Student: What does the starting design look like, and how does it sit on its target?

Tutor: It is a nanobody against a thioredoxin family protein from Alkalibacillus. All structures and outcomes here come from computation, not measurement.

Student: These are the sequences, each numbered sequentially rather than by an antibody scheme.

Target: MSQTETLQSIEEVRAFVAENDHALLFISSQGCSVCSALWPRIQDELETYDNIALGYVDVDEVKEVSGEYLVFTAPITLVFQNQKEVMREDRFIRIEAFSEKMDLMLT

Nanobody: QVQLVESGGGLVQAGGSLRLSCAASGITSSNYIAGWYRQAPGKERELVAGIDYDGSITYYADSVKGRFTISRDNAKNTVYLQMNSLKPEDTAVYYCAALVFLLHGEIYWGQGTQVTVSS

Structure prediction before any mutation:
Amino acid sequence: MSQTETLQSIEEVRAFVAENDHALLFISSQGCSVCSALWPRIQDELETYDNIALGYVDVDEVKEVSGEYLVFTAPITLVFQNQKEVMREDRFIRIEAFSEKMDLMLT
Amino acid sequence: QVQLVESGGGLVQAGGSLRLSCAASGITSSNYIAGWYRQAPGKERELVAGIDYDGSITYYADSVKGRFTISRDNAKNTVYLQMNSLKPEDTAVYYCAALVFLLHGEIYWGQGTQVTVSS
């Protein structure tokens, strides 16, 4: 089962990426209906893996993520492998293609 | 090879204007999002403005909203920062940055251009 965290500071975000060989950051904003619909879908797609950590961050609460990862919109899904960003998906994410790439990375 | 070359920095009096340019090479203009960062002595580098692939989405730090405008000319593969109503607090080295998805989402940096705003 994938593990999910809510990250509330840039220090927590940095630690999260540093501490997990595979990490996913879902970057949301307040009042984002697309974010509310997509986040559960991302969690469901990755539920069966035990080698990826999932992090949720609200850019309005952790404004530093914009500069840390060059993020201007929400939702943005970032995937890290060994502390390097290897995937970035916006609101137009194609879930089937995303799932195929994640399966190749995680198995 | 991705290269970013900044230009347009200099010395200007408070209230003045400068226009920074970032000429990119080694990447197609539609394949990166860009930002301008600045770093003053003794401070951490901060993102001041950002722009997506076609310029339809922009970002500004609160400290520069209404005074700075980011833009891009994809035909020239160049990103601009128009800086108006400059203040001494804007004094910093300004860096162009590009996030290139086809190269594993790495951020590439220019060498920086000095902006000095005298009172």

Tutor: Framework residues Tyr37 and Leu47 cover target Gly67 and Leu70, and Tyr37 hydrogen-bonds to the Gly67 backbone. Ile33 in CDR1 and Ile57 and Tyr59 in CDR2 gather around the target loop from Leu70 to Thr73. In CDR3, Leu99 and Phe101 rest against target Arg88, while Glu106 forms a salt bridge with target Lys84.

Student: What does Ile107Lys do? This CDR3 isoleucine only grazes target Glu68 and Leu70.

Tutor: The predicted effect is strongly positive, making this the best design so far. Lysine hydrogen-bonds to the backbone of target Gly67 and Glu68, while Leu99 leaves target Arg88. An amine suits backbone carbonyls, which may contribute to the gain.

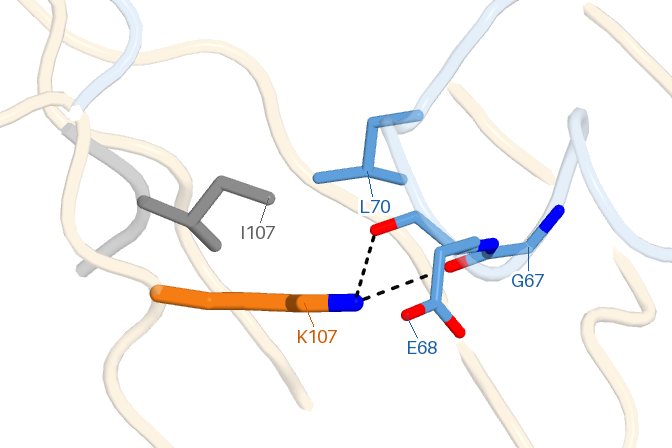
Ile107Lys near target Gly67, Glu68 and Leu70, with old side chains gray, new ones orange and target residues blue. Throughout, dashed lines are the polar contacts of just the one model drawn; the text follows the consensus of the predictions, so the two can differ.

Student: Building on that, what about Leu99Trp? The CDR3 leucine brushes target Tyr69, Leu70, Glu85 and Arg88.

Tutor: Its predicted effect is strongly negative, with no reliable binding arrangement. Tryptophan may be too bulky for the space between these residues.

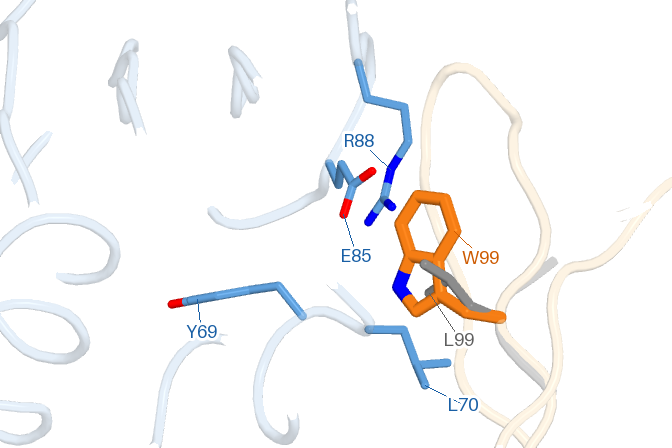
Leu99Trp overlaid on the earlier pose, near target Tyr69, Leu70, Glu85 and Arg88.

Student: And Ile33Leu/Gly35Pro/Tyr59Pro/Leu103Ile? Ile33 contacts target Leu70 and Phe72, Gly35 skims Leu70, Tyr59 now meets Ser66 and Phe72, and Leu103 has no steady partner.

Tutor: The prediction is sharply negative, and the docking becomes uncertain. Prolines could disrupt the nanobody's strands, though no mutation is isolated.

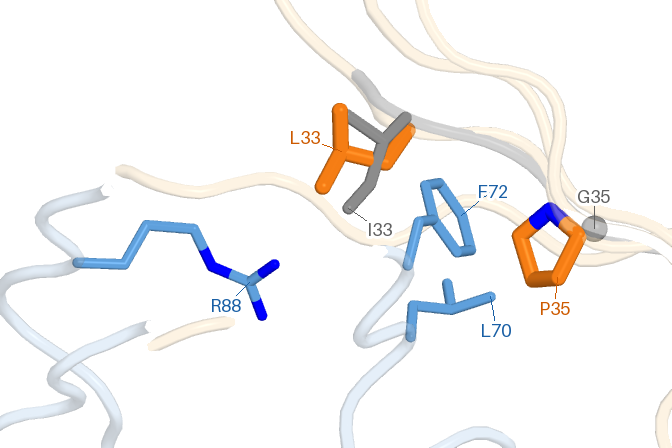
Ile33Leu and Gly35Pro overlaid on the earlier pose, near target Leu70, Phe72 and Arg88.

Student: How does Ile51Phe/Ile57Tyr/Leu103Trp/Lys107Tyr fare? Ile51 grazes target Phe72, Ile57 contacts Thr73, Leu103 is free, and Lys107 has its backbone bonds.

Tutor: The predicted effect is heavily negative, leaving no trustworthy pose. So many new aromatic rings may crowd the interface or the fold.

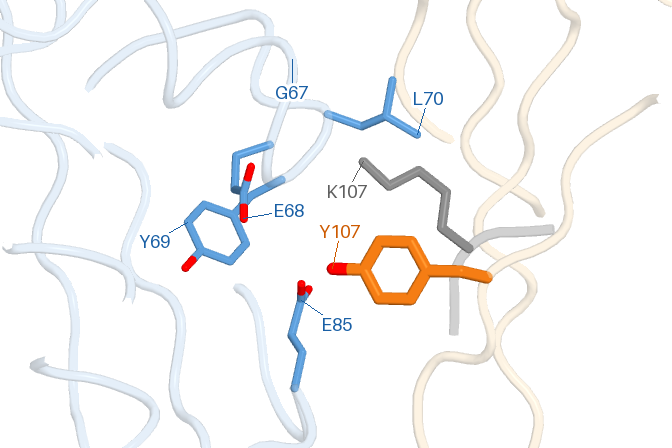
Lys107Tyr overlaid on the earlier pose, near target Gly67 through Leu70 and Glu85.

Student: What about Ile51Val alone, in CDR2 at the fringe of target Phe72?

Tutor: The predicted effect is neutral, so Ile51 stays. Valine is just as peripheral, and Phe101 picks up target Glu85. The missing methyl group seems to matter little.

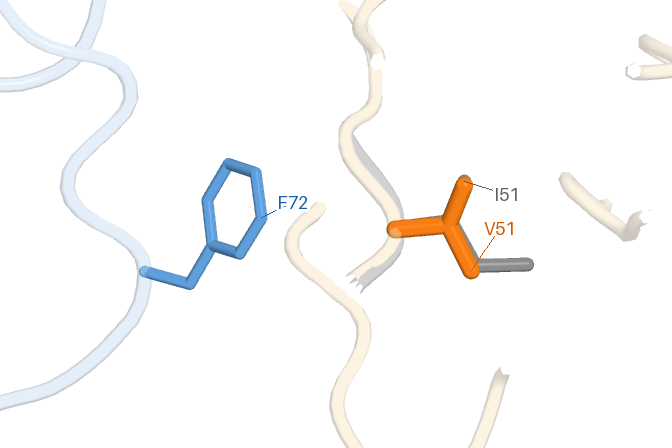
Ile51Val beside target Phe72.

Student: Ile57Arg/Tyr59Glu puts charges where CDR2 meets target Thr73, Ser66 and Phe72. What follows?

Tutor: A large negative effect is predicted. Arg57 keeps target Thr73 but lies near Arg91, a likely repulsion. Glu59 keeps only target Phe72, and Tyr37 and Leu47 lose contacts too. Either mutation could be responsible.

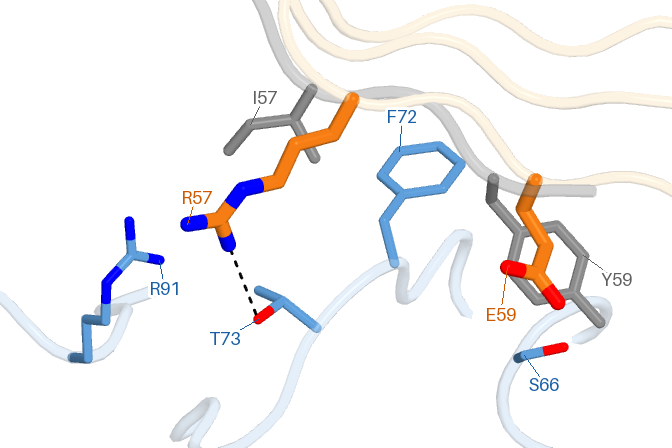
Ile57Arg/Tyr59Glu near target Ser66, Phe72, Thr73 and Arg91.

Student: What happens with Gly35Ser, where CDR1 lightly touches target Leu70?

Tutor: The predicted effect is strongly negative, and no dependable complex emerges. Since this mutation stands alone, I infer that even a small side chain lacks room there.

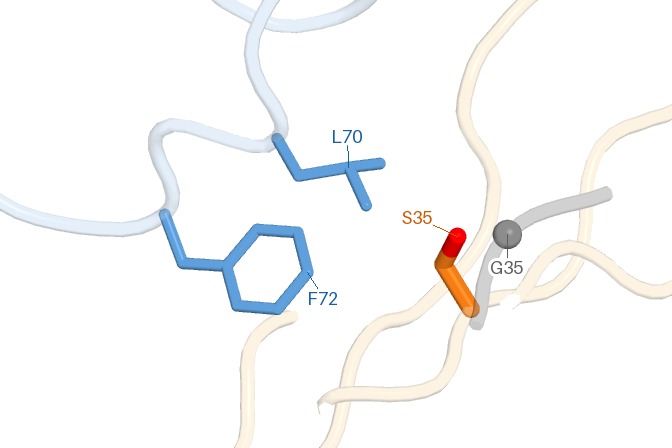
Gly35Ser near target Leu70 and Phe72.

Student: And Gly50Ile/Asp52His? Both CDR2 residues skim target Phe72.

Tutor: This pair is also strongly negative in the prediction, with no settled placement. Larger side chains might take space that the target's ring needs.

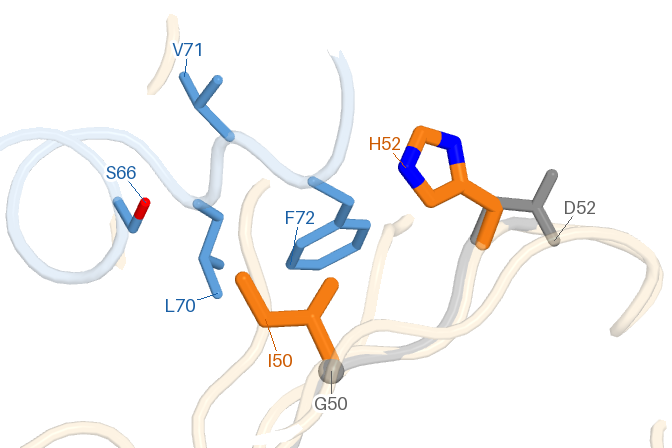
Gly50Ile/Asp52His overlaid on the earlier pose, near target Ser66, Leu70, Val71 and Phe72.

Student: Consider Ile33Trp/Ile57Gln/Tyr59Ile/His104Tyr. Ile33, Ile57 and Tyr59 surround the target's Leu70 to Thr73 loop, and His104 grazes target Lys84 and Glu85.

Tutor: The predicted effect is negative. Trp33 reaches target Phe72 and Arg88, Gln57 and Ile59 meet Phe72, and Tyr104 rests on Lys84. However, positions 33, 37 and 47 all lose target Leu70, which may outweigh the new contacts.

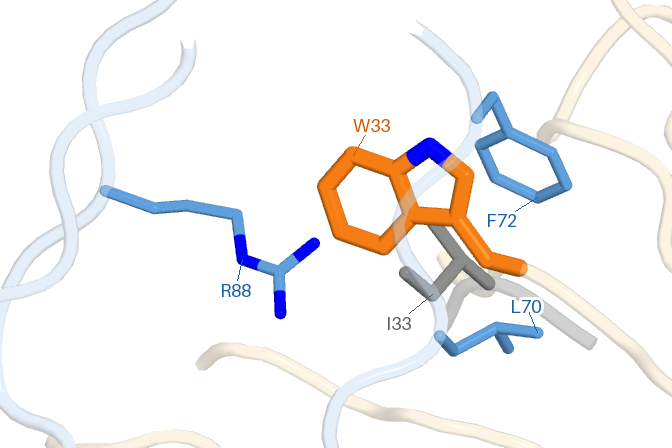
Ile33Trp near target Leu70, Phe72 and Arg88.

Student: What of Ile57Glu/Lys107Leu, replacing the contact with target Thr73 and the bonds to target Gly67 and Glu68?

Tutor: The prediction is essentially unchanged, and neither is kept. Glu57 only brushes target Thr73, Leu107 only brushes Leu70, and Phe101 gains Glu85. So lysine's bonds appear dispensable, unless Glu57 compensates. Shedding the branched isoleucine may be part of the earlier gain.

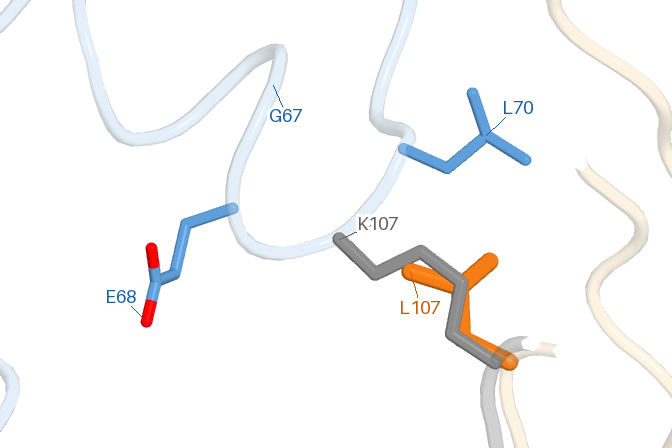
Lys107Leu near target Gly67, Glu68 and Leu70.

Student: How about Tyr59Glu by itself, at target Ser66 and Phe72?

Tutor: Its predicted effect is severely negative, and the pose is unreliable. A carboxylate is probably a poor substitute for a broad ring against phenylalanine.

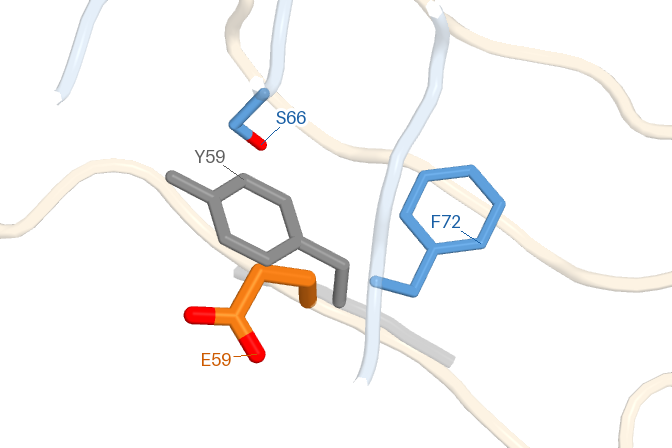
Tyr59Glu near target Ser66 and Phe72.

Student: And Ile57Phe, where the isoleucine leans on target Thr73?

Tutor: The predicted effect is strongly negative. Phe57 touches target Phe72 and Thr73, but the nanobody shifts. Phe101 regains target Arg88, while Ile33 loses Leu70 and Lys107 loses its backbone bonds. The ring seems to gain local contact at the expense of the overall fit.

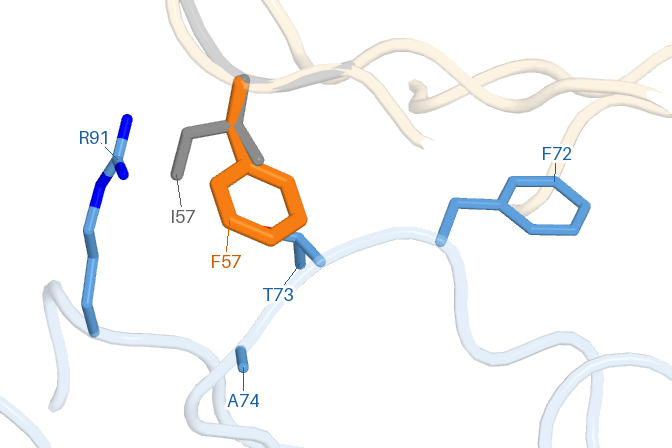
Ile57Phe with the old binder overlaid on the new pose, near target Phe72, Thr73, Ala74 and Arg91.

Student: What does Ala34Ser/Tyr59Thr/Leu99Arg/His104Gln give? Besides Tyr59's contacts, Ala34 skims target Leu70 and Phe72, Leu99 skims Tyr69, Leu70, Glu85 and Arg88, and His104 skims Lys84 and Glu85.

Tutor: It gives a large negative predicted effect and no credible docking. Losing the tyrosine ring or placing arginine near target Arg88 could each hurt.

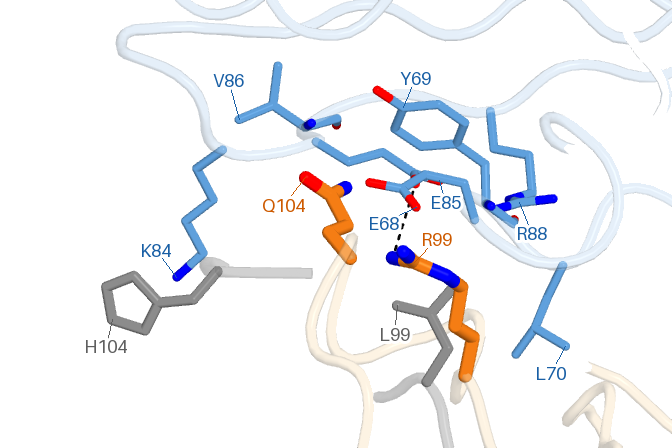
Leu99Arg and His104Gln near target Glu68, Tyr69, Leu70, Lys84, Glu85, Val86 and Arg88.

Student: Ile57Gln/Tyr59Asn sets amides against target Thr73, Ser66 and Phe72. How does that go?

Tutor: The prediction turns strongly negative. Asn59 contacts target Phe72 and hydrogen-bonds to the Val71 backbone, but Gln57 makes only glancing contact, and Leu47 loses target Ser66 and Leu70. The new bond apparently cannot replace the lost packing.

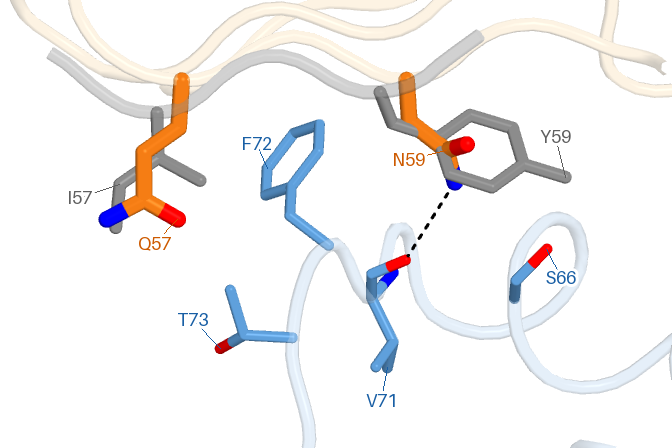
Ile57Gln/Tyr59Asn near target Ser66, Val71, Phe72 and Thr73.

Student: And Gly35Ala/Gly50Asn/Tyr59Val/Leu103Val? The glycines lie by target Leu70 and Phe72, Tyr59 contacts Ser66 and Phe72, and Leu103 has no steady contact.

Tutor: The predicted effect is very negative, without a convincing complex. Filling the glycine spaces and removing the ring are both plausible causes.

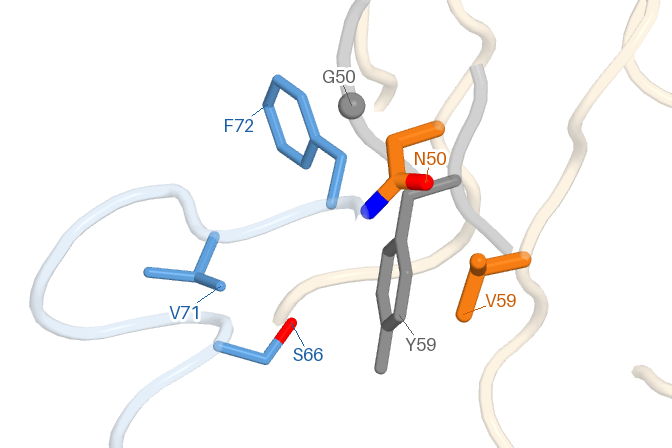
Gly50Asn and Tyr59Val near target Ser66, Val71 and Phe72.

Student: What about Ala34Met/Asp52Asn? Ala34 grazes target Leu70 and Phe72, and Asp52 grazes Phe72.

Tutor: Here the predicted effect is positive, giving a new best design so far. Both residues remain peripheral. Phe101 gains target Glu85, while Leu47 loses Leu70 and Tyr59 loses Ser66. These contacts don't explain the gain, though removing a charge beside target Phe72 might help.

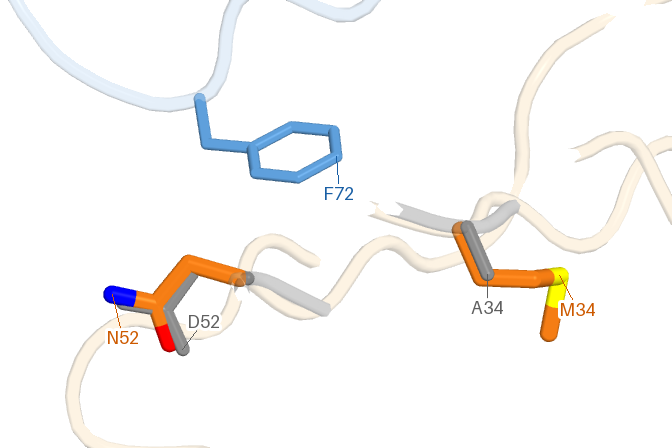
Ala34Met/Asp52Asn near target Phe72.

Student: From there, what does Thr28Pro/Met34Ala/His104Tyr/Gly105Ala do? Thr28 has no steady contact, and Met34 skims target Leu70 and Phe72. His104 now rests on target Lys84, and Gly105 shares a backbone hydrogen bond with target Glu85.

Tutor: The predicted effect is positive, and this becomes the best design so far. Tyr104 keeps target Lys84, and Ala105 keeps the bond while also nestling against Glu85. Leu47 and Leu99 gain target Leu70, and Ile57 gains Phe72. Pro28 stays clear and Ala34 stays peripheral. Alanine may steady CDR3, but no mutation can be credited separately.

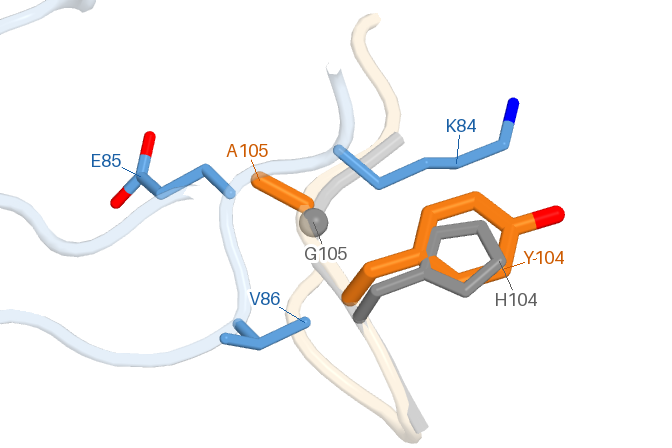
His104Tyr and Gly105Ala near target Lys84, Glu85 and Val86.

Student: And Ala34Ser/Gly50Leu/Asn52Phe/Leu103Met on that design? Ala34 brushes target Leu70 and Phe72, Gly50 and Asn52 brush Phe72, and Leu103 brushes Val86.

Tutor: A strongly negative effect is predicted, and the placement is doubtful. Crowding around target Phe72 is again a possible reason.

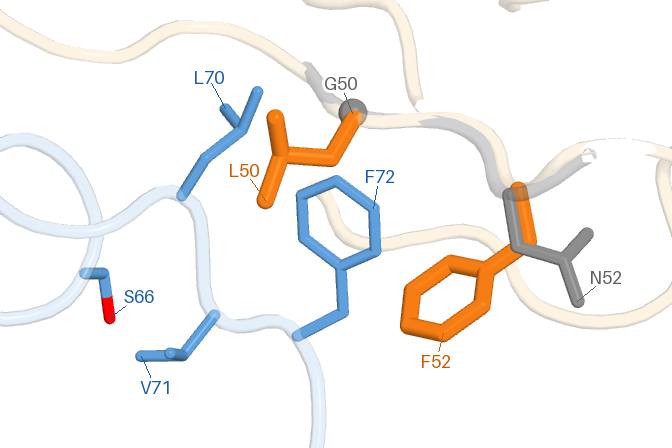
Gly50Leu and Asn52Phe overlaid on the earlier pose, near target Ser66, Leu70, Val71 and Phe72.

Student: Which design comes out best overall?

Tutor: The one carrying Thr28Pro/Asp52Asn/His104Tyr/Gly105Ala/Ile107Lys. Its modelled interface is confident, and its predicted binding is far better than the start's.

Final sequence: QVQLVESGGGLVQAGGSLRLSCAASGIPSSNYIAGWYRQAPGKERELVAGINYDGSITYYADSVKGRFTISRDNAKNTVYLQMNSLKPEDTAVYYCAALVFLLYAEKYWGQGTQVTVSS

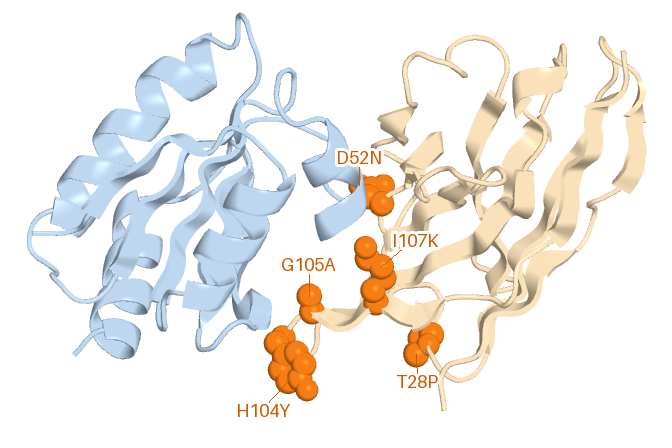
The final complex, with the target pale blue, the nanobody pale orange and side chains that differ from the start as orange spheres.

Student: So what does this target want from a binder?

Tutor: The predictions favor a close, largely hydrophobic fit around target Leu70 and Phe72, supplied by Ile33, Tyr37, Leu47, Ile57, Tyr59 and Leu99. They favor the aromatic ring at 59, since every variant replacing it fares worse, and glycine at 35 and probably 50.

Along the target strand from Lys84 to Met87, the favored design uses aromatic Phe101 and Tyr104, with small Ala105 pairing backbone to backbone. At 107, lysine reaches the backbone of target Gly67 and Glu68, although leucine is tolerated alongside Glu57.

The predictions disfavor bulky rings at 57 and 99, glutamate at 59, and possibly positive charge near target Arg88 or Arg91. New contacts tend not to pay when they loosen the hold on target Leu70.